The target was a DUF4440 domain-containing protein.

Target sequence: MEPRFTLAQMRDVWIDAYRHADVEQFDFVASPNFFVLHEAHIRTKAQFLARMRVVAAERASNRSGIAYRDETMQIVTRGQRATITGIGTVRINQAIDSRFNFVEQWCVIDARWRIASLRHEHK

Starting nanobody: EVQLVESGGGLVQPGGSLRLSCAASGFTVSDYFMSWVRQAPGKGLEWIGRISFLGRIRYNPSLKSLVTISRDNSKNTLYLQMNSLRAEDTATYYCAREKTGRDSFDYWGQGTTVTVSS

The two are predicted to dock like this:
């Protein structure tokens, strides 16, 4: 089945969830077997969502949000699978907070683009 | 041509309610992040809330109890329901289209003015 929304649209939802620590949207966009590889440590979907709930609680009184930008980004799509790679930067109060290489694996599940894995490595 | 036209503003007494509309043309409203923003006289812009193309709504926490955002895709129209209005809610209310949801508004309406006075 063809997905209703494009990969780019669903990735914009993922990035929006990241900027706002939106746990429900993370859960919605992440595949059932989603995992994160961060600096050689693996987190399951459940572990990732639990960490994001902590982040969301820490931000509950602060509505500044984080500013995220793709410094570079490349997409390779093969049918119902895609790999997105690049360098991302996060700014807090206009200062660079972090800069990282990312690799995202996306696939269509139940007629929707979902993120299957995420790899971040600090530069 | 992309256009956003707000309507439904006017004079209302404190404690009253209004529903504002934002009629969109030149694009499909459910393909974008759409926001409501207001500006009180002599003040800066204040973000009210946003609806994603998936229907997920985020609100400014300080306004969450007073407002409800909704969207009617068949009419290509966004709504803002406001309740229990107070004098400080006097403002010009705008709808705006976000390209990616990353606070980059590419089109704005001309606004509709709400005046709350006793």
């Amino acid at each position: 089945m063809e997905p209703r929304f494009t990969l780019a649209q669903m990735r914009d939802v993922w990035i929006d969830a990241y900027r706002h620590a939106d746990v429900e949207q993370f859960d919605f966009v992440a595949s059932p077997n989603f995992f994160v590889l961060h600096e050689a440590h693996i987190r399951t979907k459940a572990q990732f969502l639990a960490r994001m709930r902590v982040v969301a609680a820490e931000r509950a009184s602060n509505r500044s949000g984080i500013a995220y930008r793709d410094e570079t980004m490349q997409i390779v799509t093969r049918g119902q699978r895609a790999t997105i790679t690049g360098i991302g930067t996060v700014r807090i109060n206009q200062a660079i907070d972090s800069r990282f290489n990312f690799v995202e694996q996306w696939c269509v599940i139940d007629a929707r683009w979902r993120i299957a894995s995420l790899r971040h490595e600090h530069k | 041509e992309v256009q956003l036209v707000e309507s439904g503003g006017g004079l209302v007494q404190p404690g009253g309610s209004l529903r504002l509309s934002c009629a969109a043309s030149g694009f499909t409203v459910s393909d974008y992040f759409m926001s409501w923003v207001r500006q009180a006289p002599g003040k800066g812009l204040e973000w009210i809330g946003r609806i994603s193309f998936l229907g997920r709504i985020r609100y400014n926490p300080s306004l969450k109890s007073l407002v409800t955002i909704s969207r009617d895709n068949s009419k290509n129209t966004l709504y803002l329901q406001m309740n229990s209005l107070r004098a400080e809610d006097t403002a010009t209310y705008y709808c705006a289209r976000e390209k990616t949801g990353r606070d980059s508004f590419d089109y704005w309406g001309q606004g509709t003015t709400v005046t709350v006075s006793s």

Every structure and binding outcome here came from a computer prediction, and none was measured in an experiment.

## Trial 1: V29I, T100V and G101S

We began with three edits to the binder: V29I in CDR1, and T100V and G101S in CDR3. V29 had no lasting contact with the target, T100 rested against target D12, and the G101 backbone hydrogen-bonded to target R19.

Predicted affinity rose sharply, and this design became the incumbent. The binder shifted its position. V100 lay against target D12 and I15 and took over the backbone bond to R19, while S101 formed a backbone-to-backbone hydrogen bond with target D70. Binder D103 settled against target R19, binder R102 let go of target D12 and I15, and I29 made no stable contact. Valine may have suited the nonpolar I15 better than threonine did, but we could not credit any one edit.

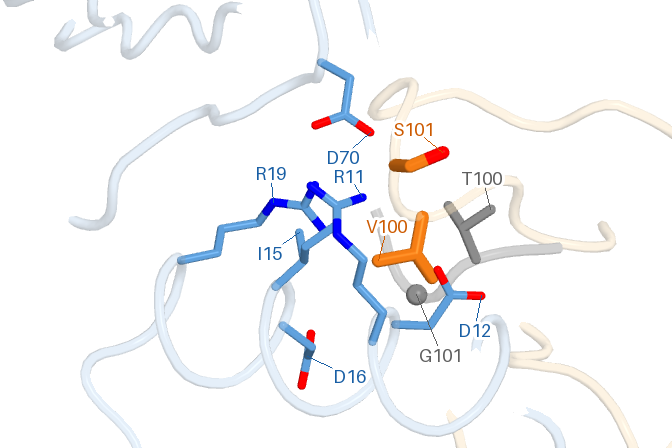
T100V and G101S near target R11, D12, I15, D16, R19 and D70, with old side chains gray, new ones orange and target residues blue. The close-ups each come from a single predicted structure, whose polar contacts are dashed; only those that persist from model to model count as bonds in the text.

## Trial 2: L54I

In CDR2, binder L54 nestled against a hydrophobic patch made of target F5, V13 and F28. L54I moved the side chain's branch closer to the backbone.

The variant ranked far lower than the incumbent. Of those partners, I54 kept only F5. Since the two residues are similarly greasy, the likely problem was shape.

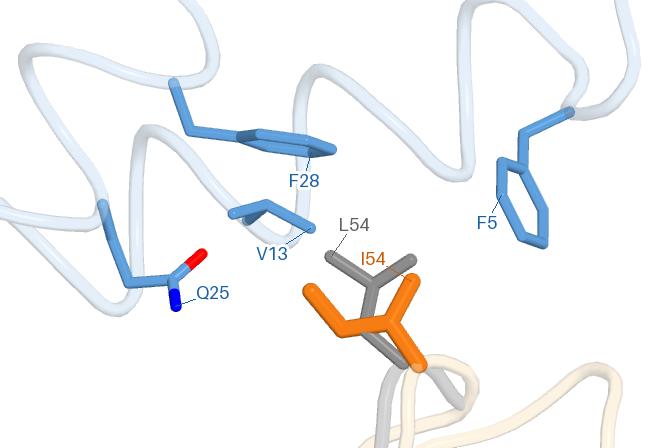
L54I beside target F5, V13, Q25 and F28.

## Trial 3: F53Y

Next door, binder F53 lay against target F5, Q9 and V13. F53Y added a hydroxyl to its ring.

Predicted binding was greatly reduced. Y53 kept those neighbors and added a hydrogen bond to target D12, but CDR3 lost its packing with target I15, its backbone bond to D70 and its salt bridge to R19. Accommodating the hydroxyl may have cost more elsewhere than the new bond repaid.

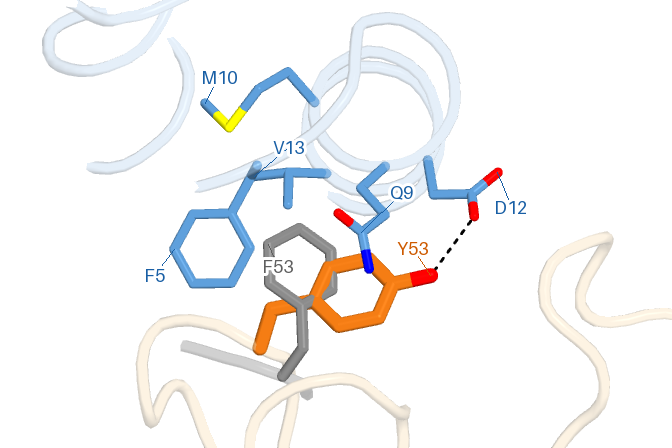
F53Y among target F5, Q9, M10, D12 and V13.

## Trial 4: K99N

K99N replaced a long, positive side chain in CDR3 with a short, neutral one. The lysine had made no consistent contact with the target.

This design ranked higher and became the incumbent, carrying the earlier three edits with it. N99 had no regular target partner either, so the contacts did not explain the gain. An effect on the loop's shape or charge was possible.

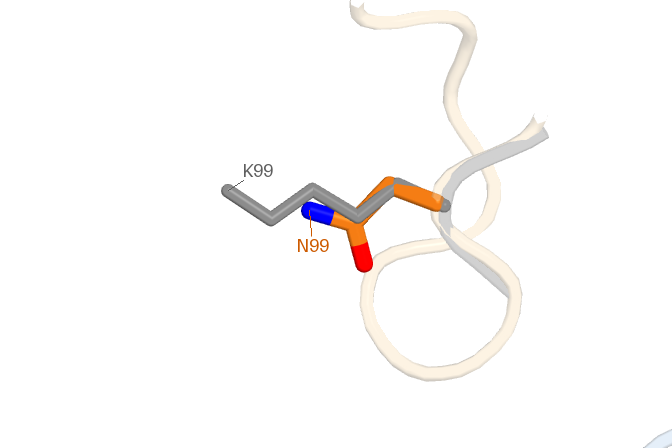
K99N, with no target residue near enough to draw.

## Trial 5: S101A

Binder S101 held target D70 through a hydrogen bond between their backbones. S101A removed the side-chain hydroxyl.

Predicted binding was essentially unchanged, and the incumbent kept its serine. A101 made the same backbone bond, which suggested that the hydroxyl had contributed little.

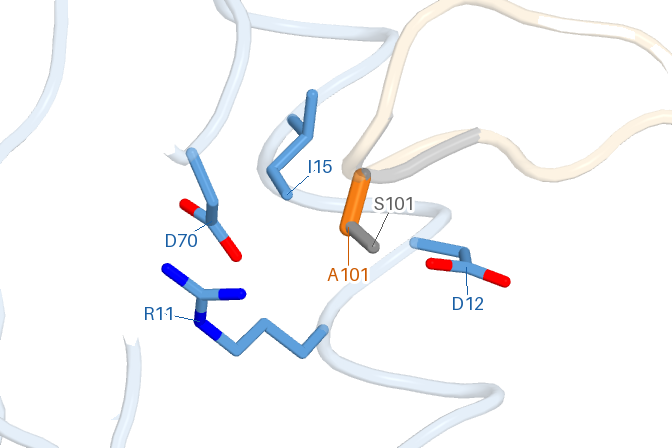
S101A near target R11, D12, I15 and D70.

## Trial 6: F33Y

In CDR1, binder F33 leaned on a target helix at D12, V13 and D16. F33Y gave this ring a polar tip.

The variant ranked about level with the incumbent and was not kept. Y33 retained only the packing against D16, so an aromatic ring seemed to serve here even with a smaller footprint.

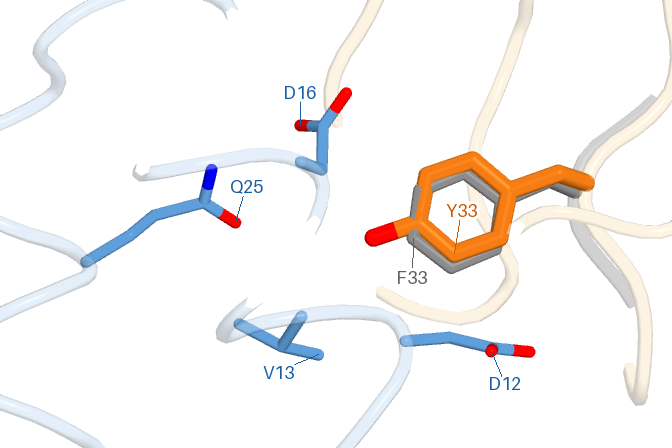
F33Y with target D12, V13, D16 and Q25.

## Trial 7: L54V

L54V shortened the CDR2 leucine that touched target F5, V13 and F28.

Predicted affinity fell. V54 still reached the same residues, but the backbone bond between binder S101 and target D70 disappeared. Perhaps bringing a shorter side chain up to the patch pulled CDR3 out of register.

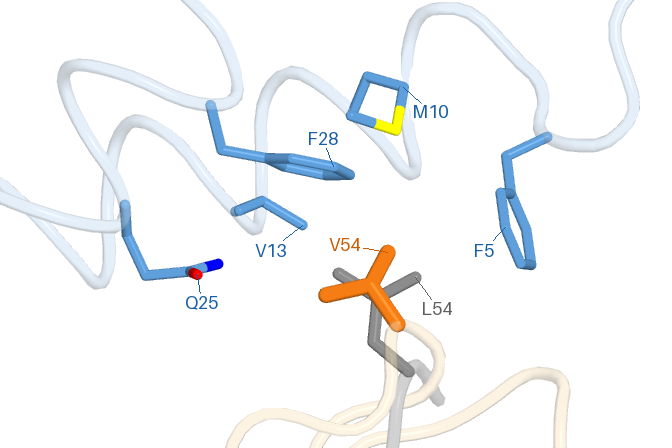
L54V facing target F5, M10, V13, Q25 and F28.

## Trial 8: L54F

L54F put a larger, flat ring in place of that same leucine, against target F5, V13 and F28.

The design ranked much lower. F54 touched the same partners, so the contacts alone gave no explanation. Taken with isoleucine and valine, the result suggested a patch selective for leucine's size and shape.

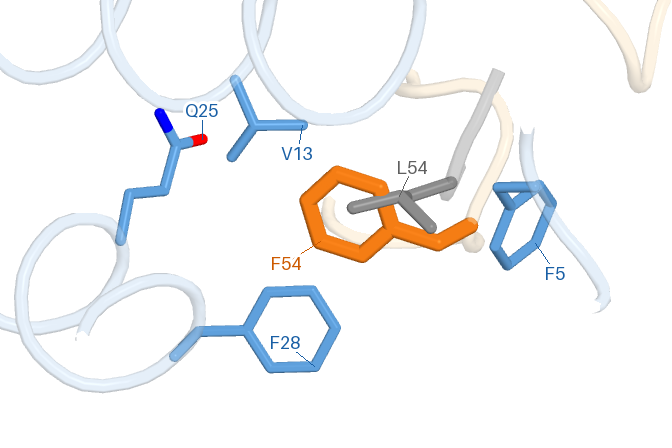
L54F alongside target F5, V13, Q25 and F28.

## Trial 9: S101D

Back in CDR3, S101D placed a carboxylate on the residue whose backbone bonded to target D70.

There was a steep fall in predicted affinity. The backbone bond was gone, and D101 sat close to the equally negative D70. Because neutral alanine had been tolerated, charge repulsion was the likely cause.

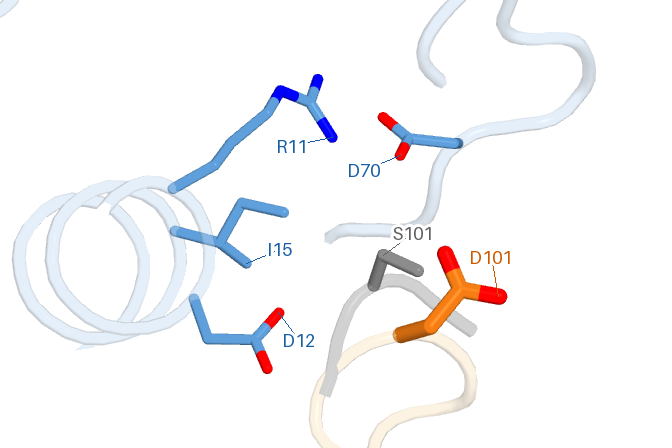
S101D near target R11, D12, I15 and D70.

## Trial 10: F33R

F33R exchanged the CDR1 ring that covered target D12, V13 and D16 for a flexible, positive side chain.

Predicted binding was severely reduced, and the binder could no longer be placed reliably on the target. We had no contacts to read, but attraction to the nearby aspartates apparently could not replace a ring's packing.

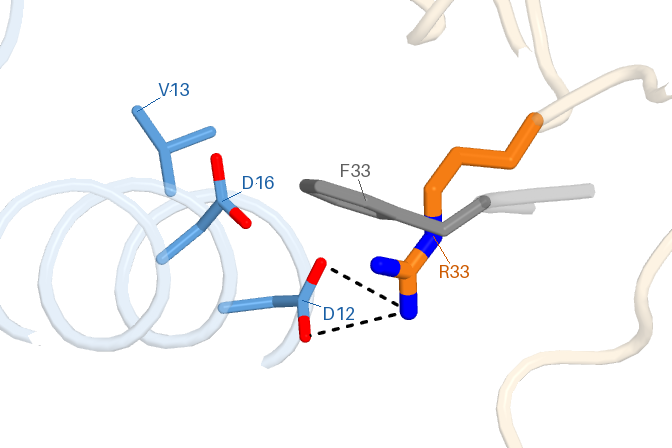
F33R with target D12, V13 and D16.

## Trial 11: F33I, L54Y and V100W

This trial changed every CDR through F33I, L54Y and V100W. Binder F33 had touched target D12, V13 and D16, and L54 had met target F5, V13 and F28. V100 had rested on target D12 and I15, its backbone bonded to R19.

The combination ranked far lower, with no trustworthy arrangement of the complex. Losing one ring while crowding two other sites could have spoiled the fit, though we could not apportion the blame.

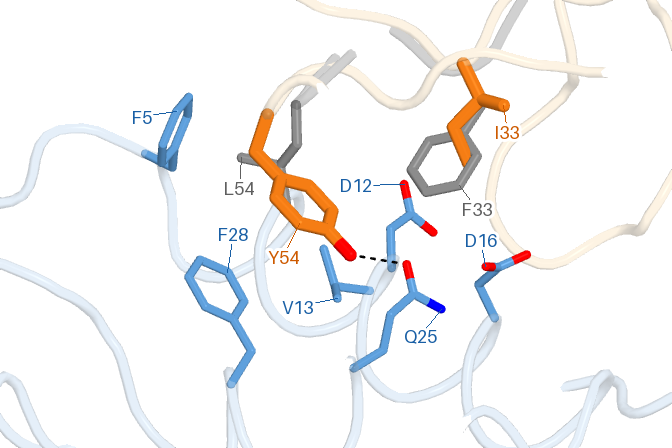
L54Y and F33I with target F5, D12, V13, D16, Q25 and F28.

## Trial 12: D103P

Binder D103 in CDR3 lay against target R19 and formed a salt bridge with it. D103P removed the charge and constrained the backbone.

Predicted affinity fell a long way. P103 only grazed R19, while binder V100 lost target I15 and binder S101 lost its bond to target D70. Proline probably distorted the surrounding loop as well as giving up a contact.

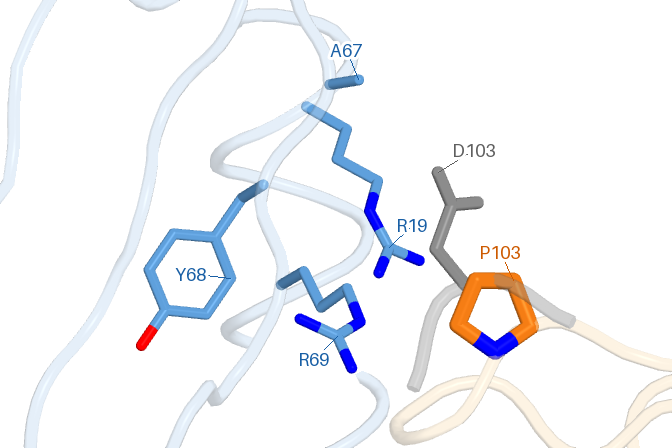
D103P beside target R19, A67, Y68 and R69.

## Trial 13: F53E, L54V and R102M

Here F53E and L54V in CDR2 came with R102M in CDR3. Between them, F53 and L54 had covered target F5, Q9, V13 and F28, whereas R102 had merely brushed target R69, D70 and E71.

Predicted binding was strongly reduced, and the binder's placement became uncertain. L54V had already hurt on its own, and a charged glutamate on a largely nonpolar surface plausibly added to the damage. The effect of R102M remained unknown.

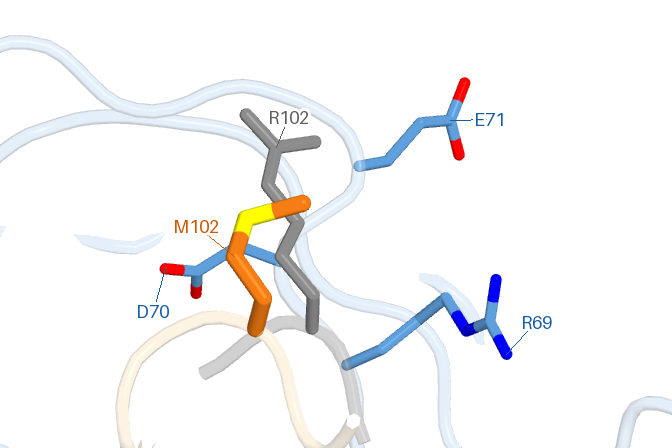
R102M near target R69, D70 and E71, with the variant laid onto the earlier design's pose.

## Trial 14: D103Y

D103Y put a neutral aromatic residue in place of the binder aspartate that paired with target R19.

Predicted affinity held about steady, and the incumbent stayed. Y103 lay against target R19 and A67, while binder F33 lost touch with target V13. The salt bridge was apparently dispensable when a side chain could supply enough packing against the arginine.

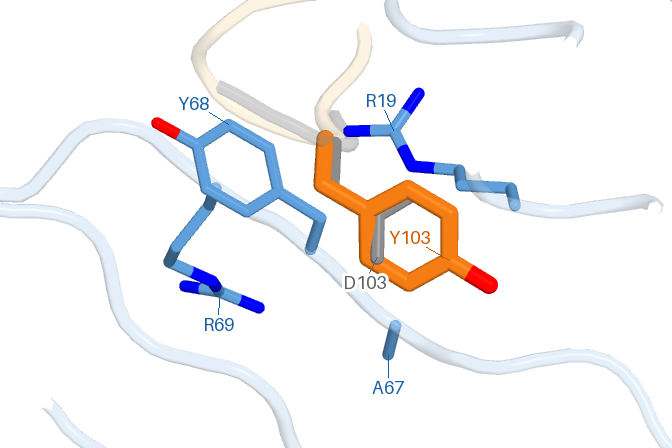
D103Y with target R19, A67, Y68 and R69.

## Trial 15: F53H

F53H brought a smaller, more polar ring to the CDR2 position that contacted target F5, Q9 and V13.

This variant ranked far below the incumbent, and no dependable binding geometry emerged. Together with tyrosine, histidine suggested that this spot preferred a wholly nonpolar ring.

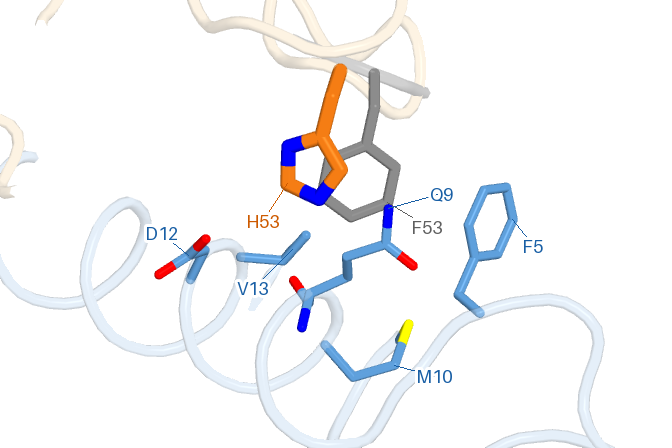
F53H among target F5, Q9, M10, D12 and V13.

## Trial 16: F33S

F33S traded the binder ring resting on target D12, V13 and D16 for a small polar side chain.

Predicted affinity fell heavily. S33 made no persistent contact, and the binder moved. Salt bridges appeared from binder D31 to target R4 and from binder R50 to target D12, but CDR3 lost target I15 and its backbone bonds to R19 and D70. The ring had probably helped seat the whole binder, a job tyrosine could also do.

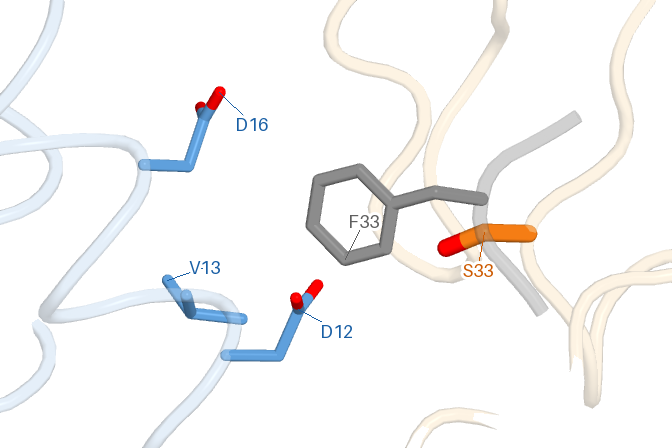
F33S facing target D12, V13 and D16.

## Trial 17: D103V

D103V placed a short, branched, nonpolar residue where the CDR3 aspartate had engaged target R19 through both packing and charge.

The design ranked lower. V103 touched target R69 instead, and binder S101 lost its bond to target D70. Across aspartate, tyrosine, proline and valine, keeping both the R19 contact and that neighboring backbone bond seemed to matter more than charge.

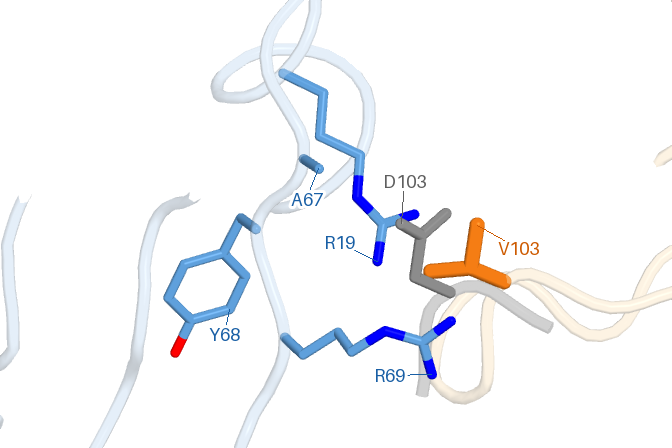
D103V beside target R19, A67, Y68 and R69.

## The design and its target

The best design was the incumbent from trial 4. It carried V29I, K99N, T100V and G101S, and it ranked far higher than the start.

Final nanobody: EVQLVESGGGLVQPGGSLRLSCAASGFTISDYFMSWVRQAPGKGLEWIGRISFLGRIRYNPSLKSLVTISRDNSKNTLYLQMNSLRAEDTATYYCARENVSRDSFDYWGQGTTVTVSS

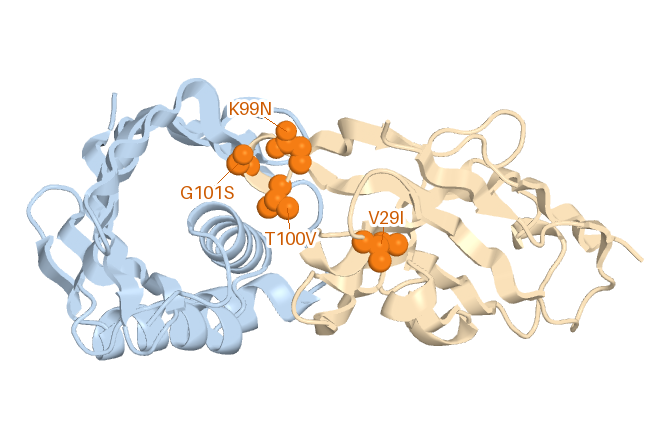
The whole final complex, with the target pale blue, the binder pale orange and side chains that differ from the start as orange spheres.

So what did this target want from a binder? At the patch around target F5, V13 and F28, the predictions favored phenylalanine at binder position 53 and leucine at 54, and penalized even close substitutes. At binder position 33 they favored an aromatic ring, either phenylalanine or tyrosine. Around this core, binder R50, R56 and R58 formed modelled salt bridges with the acidic group of target D16, D22 and E24, although no edit tested them.

In CDR3, the predictions favored a loop that kept its backbone bonds to target R19 and D70. That went with asparagine at 99, serine or alanine at 101, and aspartate or tyrosine at 103. Valine at 100 fitted against target I15, but was never tested alone. The changes to avoid, by these predictions, were polar rings at 53, a reshaped side chain at 54, serine or arginine at 33, a negative charge at 101, and proline or valine at 103.